The starting design is a nanobody set against a mostly helical face of an anti-sigma factor antagonist from Spongiactinospora.

Target: MDDDTLTIATATRHGVLVVRPAGRLVWNTAGIWHSWLETLPQDRLDGPVLIDLAELAFLDATGVSCLINAHRHLRRPGAAVAFARPGARVTRWLQVTGLLALLPVFDTTEAALRSLLRPMVTP

Starting nanobody: QVQLQESGGGLVQPGGSLRLSCAASGLTSSNNLMSWYRQAPGKERELVATTVNPGGATQYADSVKGRFTISRDNAKNTVSLQMNSLKPEDTAVYYCNLVIFRGDDADKYWGQGTQVTVSS

This is the structural model for those sequences.
């Protein structure tokens, strides 16, 4: 209960901005996520983004909203957004909500990067 | 105790519009997701649009983006789907879905569905 924390690490791989939240993305940590999105430099927003979920332990409804909004906010023509490596709990939430069908989620970083690095027409 | 009732389906010509509505009775949780799914004959049920409380985030299937709009009235626990520029491939039974988040678990509820037919 009192261990609700969220940290966000970033890296660049093959021109893809890799964002790795760690901990709990929930109602009382969502502000950390929103602040991070608001302060992301514009020169980091001109390419594809991978959100690596491997260290994300928990979501609540607010956390689900954060992921949906990040996908919409970060997506640009010619620069897709993908998610990778959800743990069992996060996968279960994405399945229960049906969002695996609406969000580009991959089991591995490699699959996500391959998808993001292809030239494509956004539907 | 929770029950979902869809309305607003019908027959419409291509290019036309319909508005679906779903009322949720017995809903007391503020941490939930309401969605519209559809199922065409011989196909799997597919998620069309979703909206999440709290926050109001929405997401759509690519096949309906720009044509369909999901909206929600939390005071009435009602979700609506405005469907514009309808195509024959939108023909399906449309189902309202509610997911209530309960810690590590979730409760799912389904309506009985409302038929939408897009035909000349």
């Amino acid at each position: 209960m009192d261990d609700d924390t969220l940290t966000i690490a970033t890296a660049t791989r093959h021109g893809v901005l890799v964002v790795r939240p760690a901990g709990r993305l929930v109602w009382n940590t969502a502000g950390i996520w929103h602040s991070w999105l608001e302060t992301l430099p514009q020169d980091r927003l001109d390419g594809p983004v991978l959100i690596d979920l491997a260290e994300l332990a928990f979501l609540d409804a607010t956390g689900v909203s954060c992921l949906i909004n990040a996908h919409r906010h970060l997506r640009r023509p010619g620069a897709a957004v993908a998610f990778a490596r959800p743990g069992a709990r996060v996968t279960r939430w994405l399945q229960v909500t049906g969002l695996l069908a609406l969000l580009p989620v991959f089991d591995t970083t490699e699959a996500a990067l391959r998808s993001l690095l292809r030239p494509m027409v956004t539907p | 105790q929770v029950q979902l009732q869809e309305s607003g389906g019908g027959l419409v010509q291509p290019g036309g519009s319909l508005r679906l509505s779903c009322a949720a009775s017995g809903l007391t949780s503020s941490n939930n997701l309401m969605s519209w799914y559809r199922q065409a004959p011989g196909k799997e049920r597919e998620l069309v649009a979703t909206t999440v409380n709290p926050g109001g985030a929405t997401q759509y299937a690519d096949s309906v983006k720009g044509r369909f709009t999901i909206s929600r009235d939390n005071a009435k626990n009602t979700v609506s789907l405005q469907m514009n520029s309808l195509k024959p491939e939108d023909t399906a039974v449309y189902y309202c879905n509610l997911v209530i988040f309960r810690g590590d678990d979730a409760d799912k509820y389904w309506g009985q569905g409302t038929q939408v037919t897009v035909s000349s």

Numbering runs sequentially along each chain, not by an antibody scheme. The nanobody's CDR2 lies along the target's A61 to R72, its CDR3 covers the target's R89 to T97, and its framework L47 meets the target's G98 and L102. All structures and effects here come from computer prediction, not measurement.

## Design 1

What does A57L+T58S+K108A do? In CDR2, A57 packs against target S65 and I68, and T58 makes a backbone hydrogen bond with target R72; CDR3's K108 rests on target V96.

Predicted binding is much weaker, with no reliable pose. Leucine may crowd the helix, but any edit could be responsible.

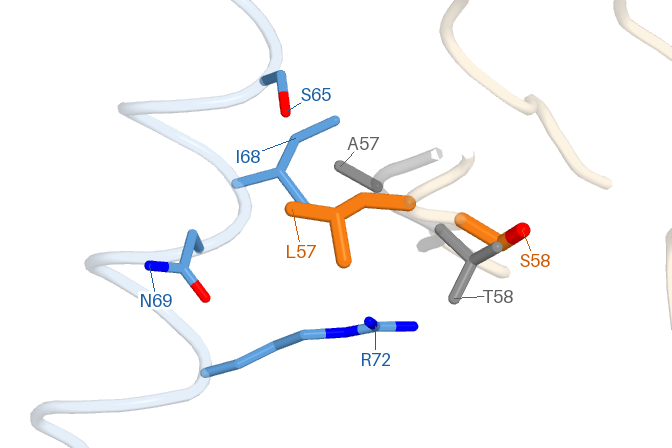
A57L+T58S near target S65, I68 and R72, with old side chains gray, new ones orange and target residues blue. These views use one predicted model apiece and draw its polar contacts as dashes; the discussion ignores those that don't recur across predictions.

## Design 2

How does Q59W+D105A fare? CDR2's Q59 hydrogen-bonds to target H71 and touches target L102 and L103, while CDR3's D105 forms a salt bridge with target R92.

Computed binding drops sharply, and placement becomes uncertain. Tryptophan may be too bulky, and alanine cannot keep the bridge.

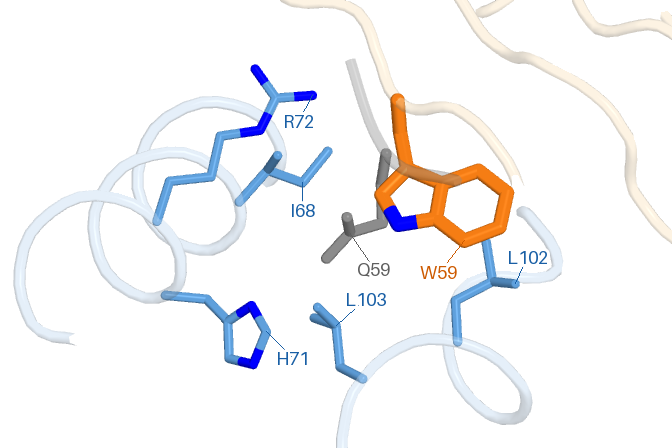
Q59W beside target H71, L102 and L103.

## Design 3

What about F101P+K108R? Both are in CDR3, where F101 spans target A61, W93 and T97, and K108 meets target V96.

Predicted binding is far weaker, without a trustworthy pose. Proline removes the aromatic ring and may distort the loop.

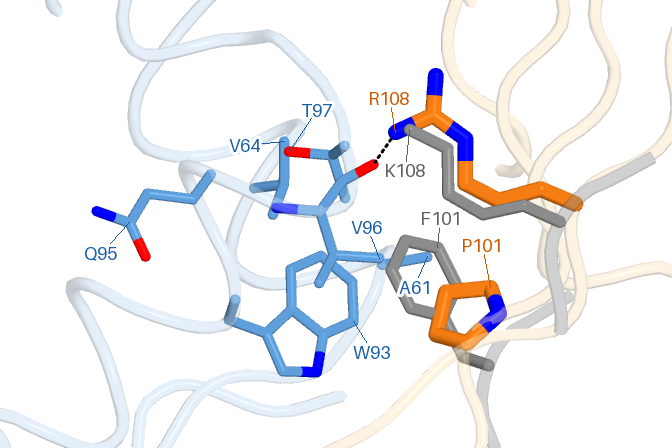
F101P+K108R near target A61, W93, V96 and T97.

## Design 4

What follows from N31I+V99I+D104Q? CDR1's N31 contacts target A61; in CDR3, V99 grazes target V96 and D104 pairs with target R89.

Computed binding goes down steeply, leaving no dependable pose. Losing the salt bridge is one possible cause.

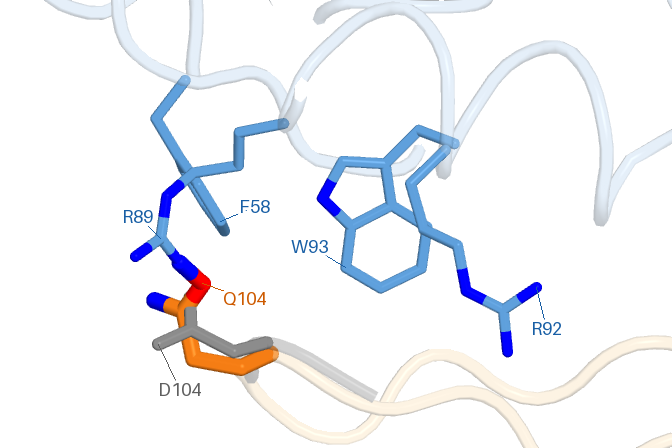
D104Q near target R89 and R92.

## Design 5

How does T50I+Q59M compare? CDR2's T50 only brushes target L99 and L102, and Q59 holds its hydrogen bond to target H71.

Predicted binding is stronger, making this the baseline. I50 packs against both leucines, while M59 gives up the bond and contacts target I68, L102 and L103. Nonpolar side chains probably suit this leucine-rich patch.

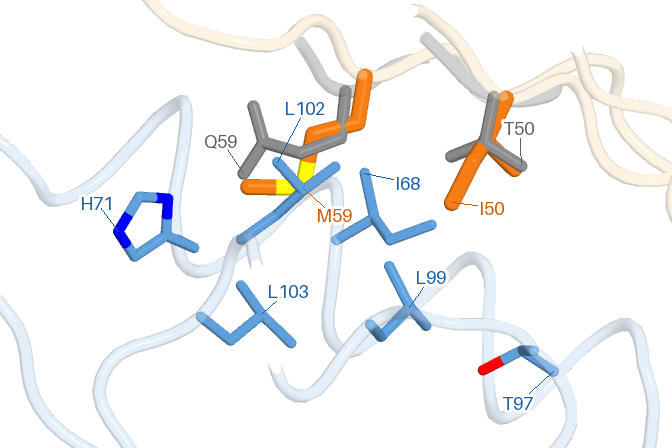
T50I+Q59M among target I68, L99, L102 and L103.

## Design 6

What happens with V99F+A106D? In CDR3, V99 now sits against target V96, and A106 against target W93.

Computed binding goes down. F99 reaches target W93, V96 and T97, and D106 bridges to target R92, but the nanobody's F101 loses target T97. The added ring may displace its neighbor.

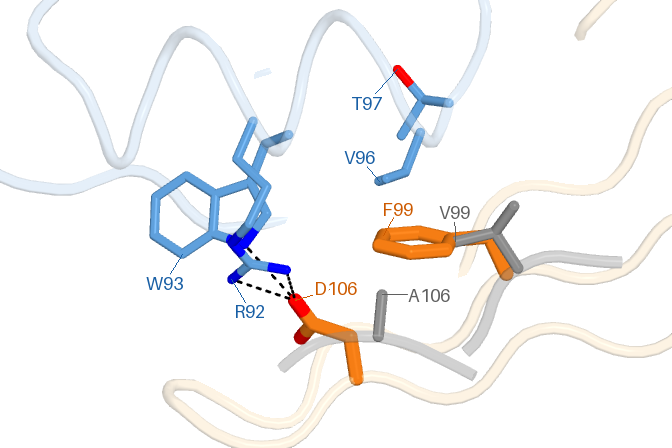
V99F+A106D by target R92, W93, V96 and T97.

## Design 7

Where does P54T+M59H+K108W lead? CDR2's P54 skims target A61, T62 and S65, M59 lies on target I68, L102 and L103, and K108 hydrogen-bonds to target V96's backbone.

Predicted binding is much weaker, and no convincing pose emerges. Histidine may fit the leucines poorly, and tryptophan cannot mimic lysine's flexible, charged tip.

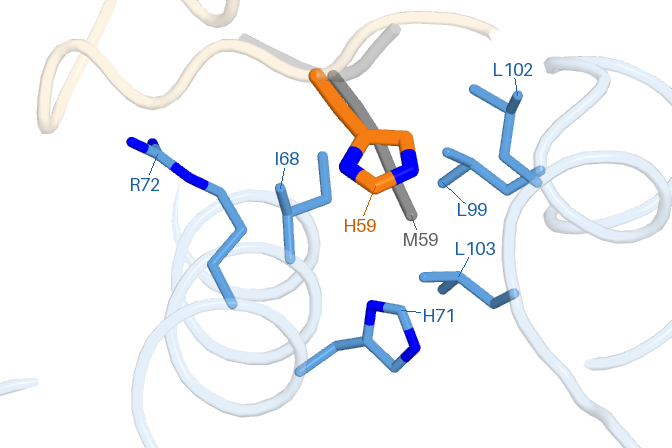
M59H near target I68, L102 and L103.

## Design 8

What does A106G+D107E change? A106 touches target W93, while its CDR3 neighbor D107 has no consistent partner.

Computed binding holds about level, so the baseline stays. G106 scarcely reaches the tryptophan and E107 finds no steady contact, suggesting neither side chain contributes much.

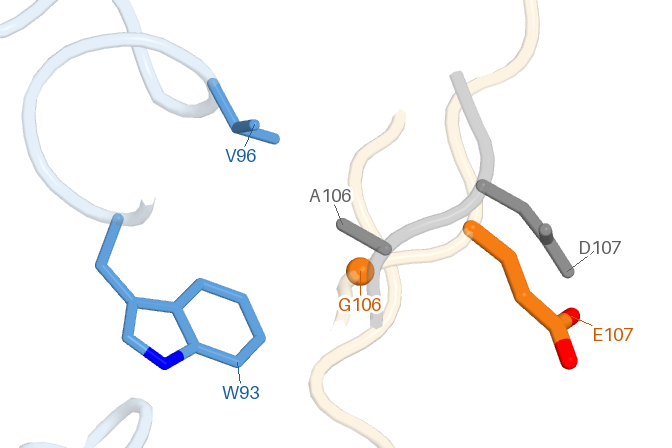
A106G+D107E near target W93 and V96.

## Design 9

What comes of A57Q+V99M? A57 nestles against target S65 and I68, and V99 against target V96.

Predicted binding is far weaker. Yet Q57 adds target N69 and a hydrogen bond to target R72, and M99 adds target W93 and T97. These contacts do not explain the loss; longer side chains may strain the fit.

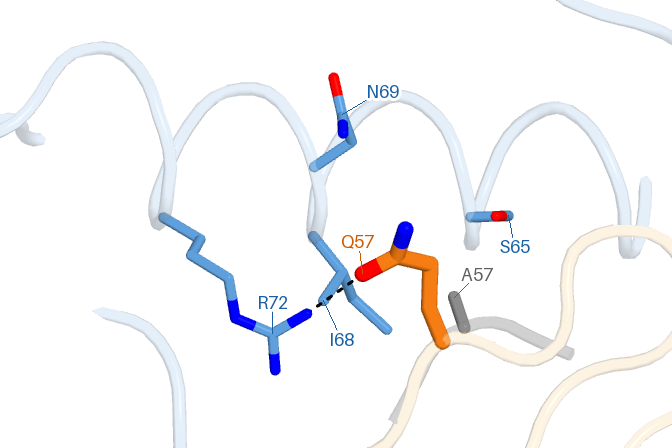
A57Q beside target S65, I68, N69 and R72.

## Design 10

How about L33A+D107E? CDR1's L33 leans on target T97, and D107 has no lasting contact.

Computed binding goes up, and both edits join the baseline. Neither new residue holds the target, but I50 gains target T97, A106 gains target V96, and M59 trades target I68 for L99. Removing leucine's bulk may let the surfaces settle, though that edit is never tested alone.

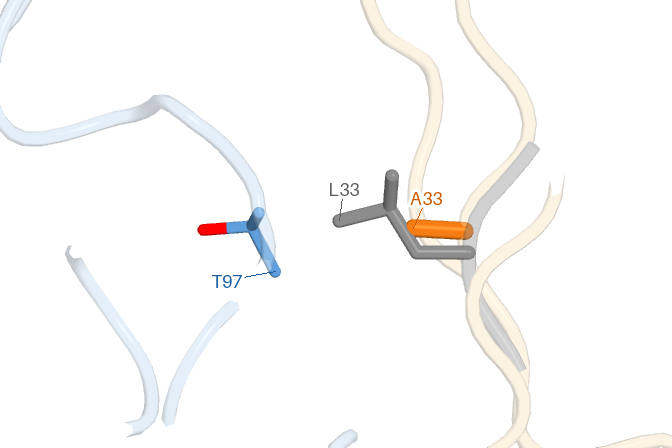
L33A near target T97.

## Design 11

What is the effect of I50S+F101R+G103S? I50 covers target T97 and L99, F101 covers target A61, W93 and T97, and CDR3's G103 grazes target F58 and W93.

Predicted binding is much weaker, with no credible pose. Two hydrophobic contacts turn polar at once, and arginine may be repelled by target R89 and R92.

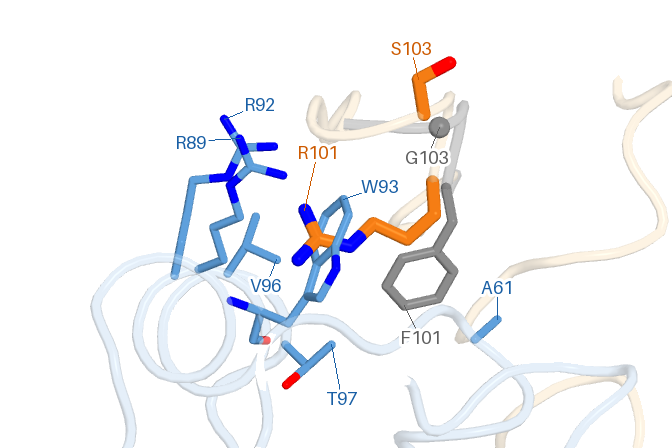
F101R+G103S, laid onto the baseline's pose, near target A61, R89, W93 and T97.

## Design 12

How does P54Q+F101D do? P54 touches target A61 and T62 and has a backbone hydrogen bond with target S65; F101 still spans target A61, W93 and T97.

Computed binding goes down. Q54 loses steady contact, while D101 keeps target W93 and bridges to target R89 but approaches the like-charged target D60. That bridge and small gains elsewhere apparently cannot repay the lost packing.

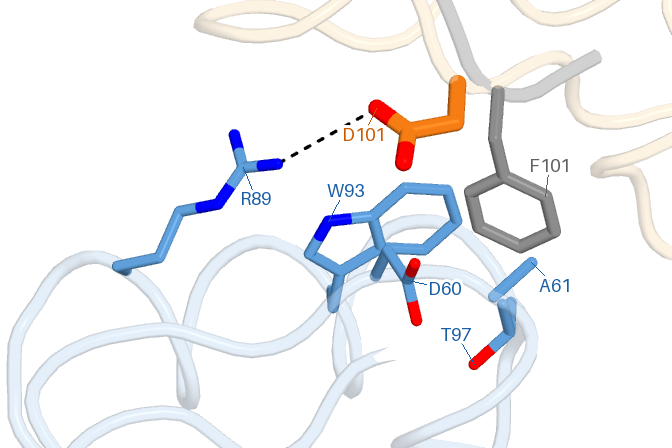
F101D among target D60, R89 and W93.

## Design 13

What does F101L+D105V bring? F101 has the same partners, and D105 now only skims target R92 and W93.

Predicted binding is essentially unchanged, and the baseline stands. L101 retains target A61 and W93, V99 picks up target T97, and V105 brushes the tryptophan. A sizable nonpolar residue seems adequate at 101.

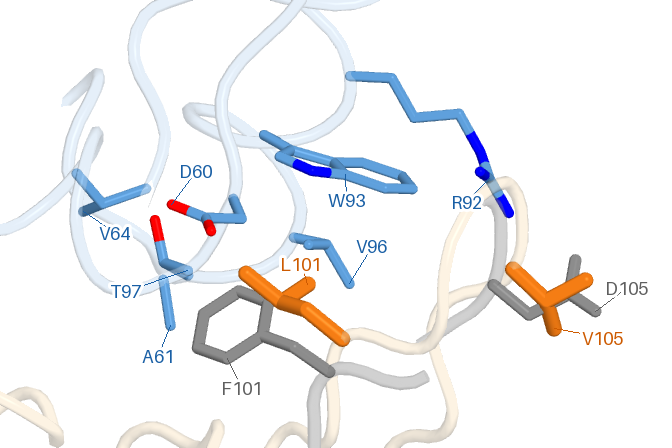
F101L+D105V near target A61, R92, W93 and T97.

## Design 14

What results from N31E+D105R+A106G? N31 lightly touches target A61, D105 skims target R92 and W93, and A106 rests on target W93 and V96.

Computed binding goes up, giving a new baseline. E31 packs against target A61, R105 makes a backbone hydrogen bond with target R92, and G106 grazes target W93. F101 gains target V64, and V99 gains target T97. Closer packing may outweigh the like charges now pairing E31 with target D60 and R105 with target R92, but no edit is isolated.

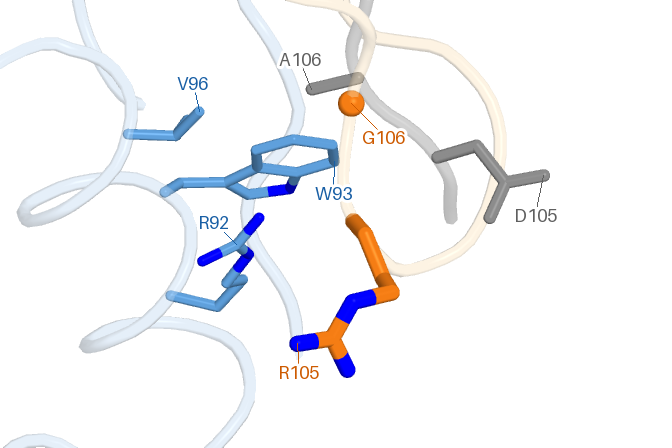
D105R+A106G beside target R92, W93 and V96.

## Design 15

What happens with N53L+F101V+R102K? CDR2's N53 brushes target A61, F101 contacts target A61, V64, W93 and T97, and CDR3's R102 brushes target W93.

Predicted binding is far weaker. V101 keeps only the tryptophan, L53 remains marginal, and K102 has no steady partner. V99 also loses target T97, and R105 its hydrogen bond. Valine is probably too short to fill this site.

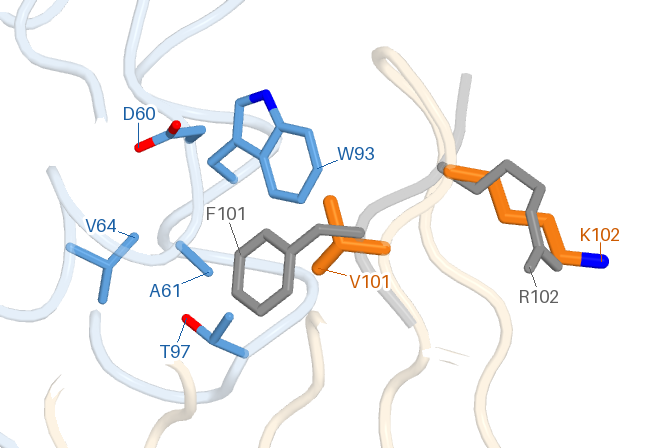
F101V+R102K near target A61, V64, W93 and T97.

## Design 16

How does I50T+M59Q+R105T compare? I50 meets target T97 and L99, M59 meets target L99, L102 and L103, and R105 has its backbone bond with target R92.

Computed binding goes down. T50 loses target T97, Q59 keeps the leucines, and both R105's bond and K108's bond to target V96 disappear. Despite small gains at V52 and P54, the more polar pair likely suits the leucines less well.

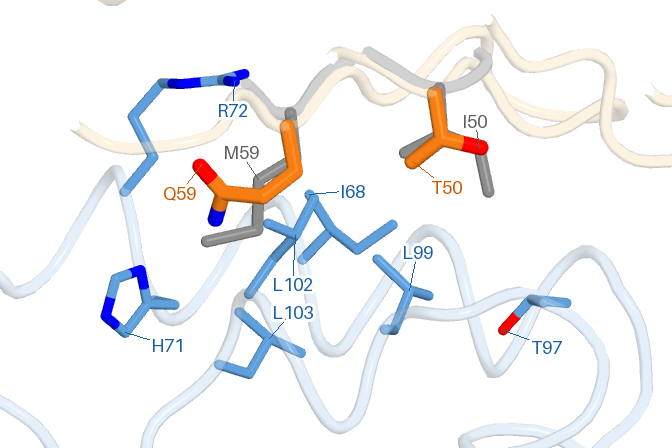
I50T+M59Q among target T97, L99, L102 and L103.

## What the predictions favor

Design 14 is the best overall, with a confident pose and much stronger predicted binding than the start. It carries N31E+L33A+T50I+Q59M+D105R+A106G+D107E.

Final nanobody: QVQLQESGGGLVQPGGSLRLSCAASGLTSSENAMSWYRQAPGKERELVAITVNPGGATMYADSVKGRFTISRDNAKNTVSLQMNSLKPEDTAVYYCNLVIFRGDRGEKYWGQGTQVTVSS

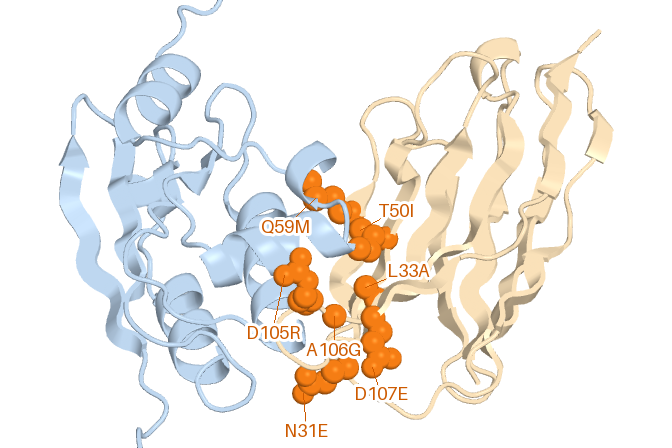
The final complex, with the target pale blue, the nanobody pale orange and side chains that differ from the start as orange spheres.

The predictions favor two well-fitted hydrophobic patches. The target's L99, L102 and L103 suit the nanobody's L47, I50 and M59. The target's A61, V64, W93 and T97 suit a large nonpolar residue at nanobody position 101, phenylalanine or possibly leucine, with V52 and V99 alongside.

Around these, the best design keeps nanobody P54's backbone bond with target S65, D104's salt bridge with target R89, and K108's bond to target V96's backbone. Small residues at nanobody positions 33 and 57 appear to suit the fit.

The predictions disfavor enlarging nanobody positions 57 and 99, placing rings at 59, or putting charged or short residues at 101. These lessons are inferred from combined edits, and extra contacts alone do not ensure stronger predicted binding.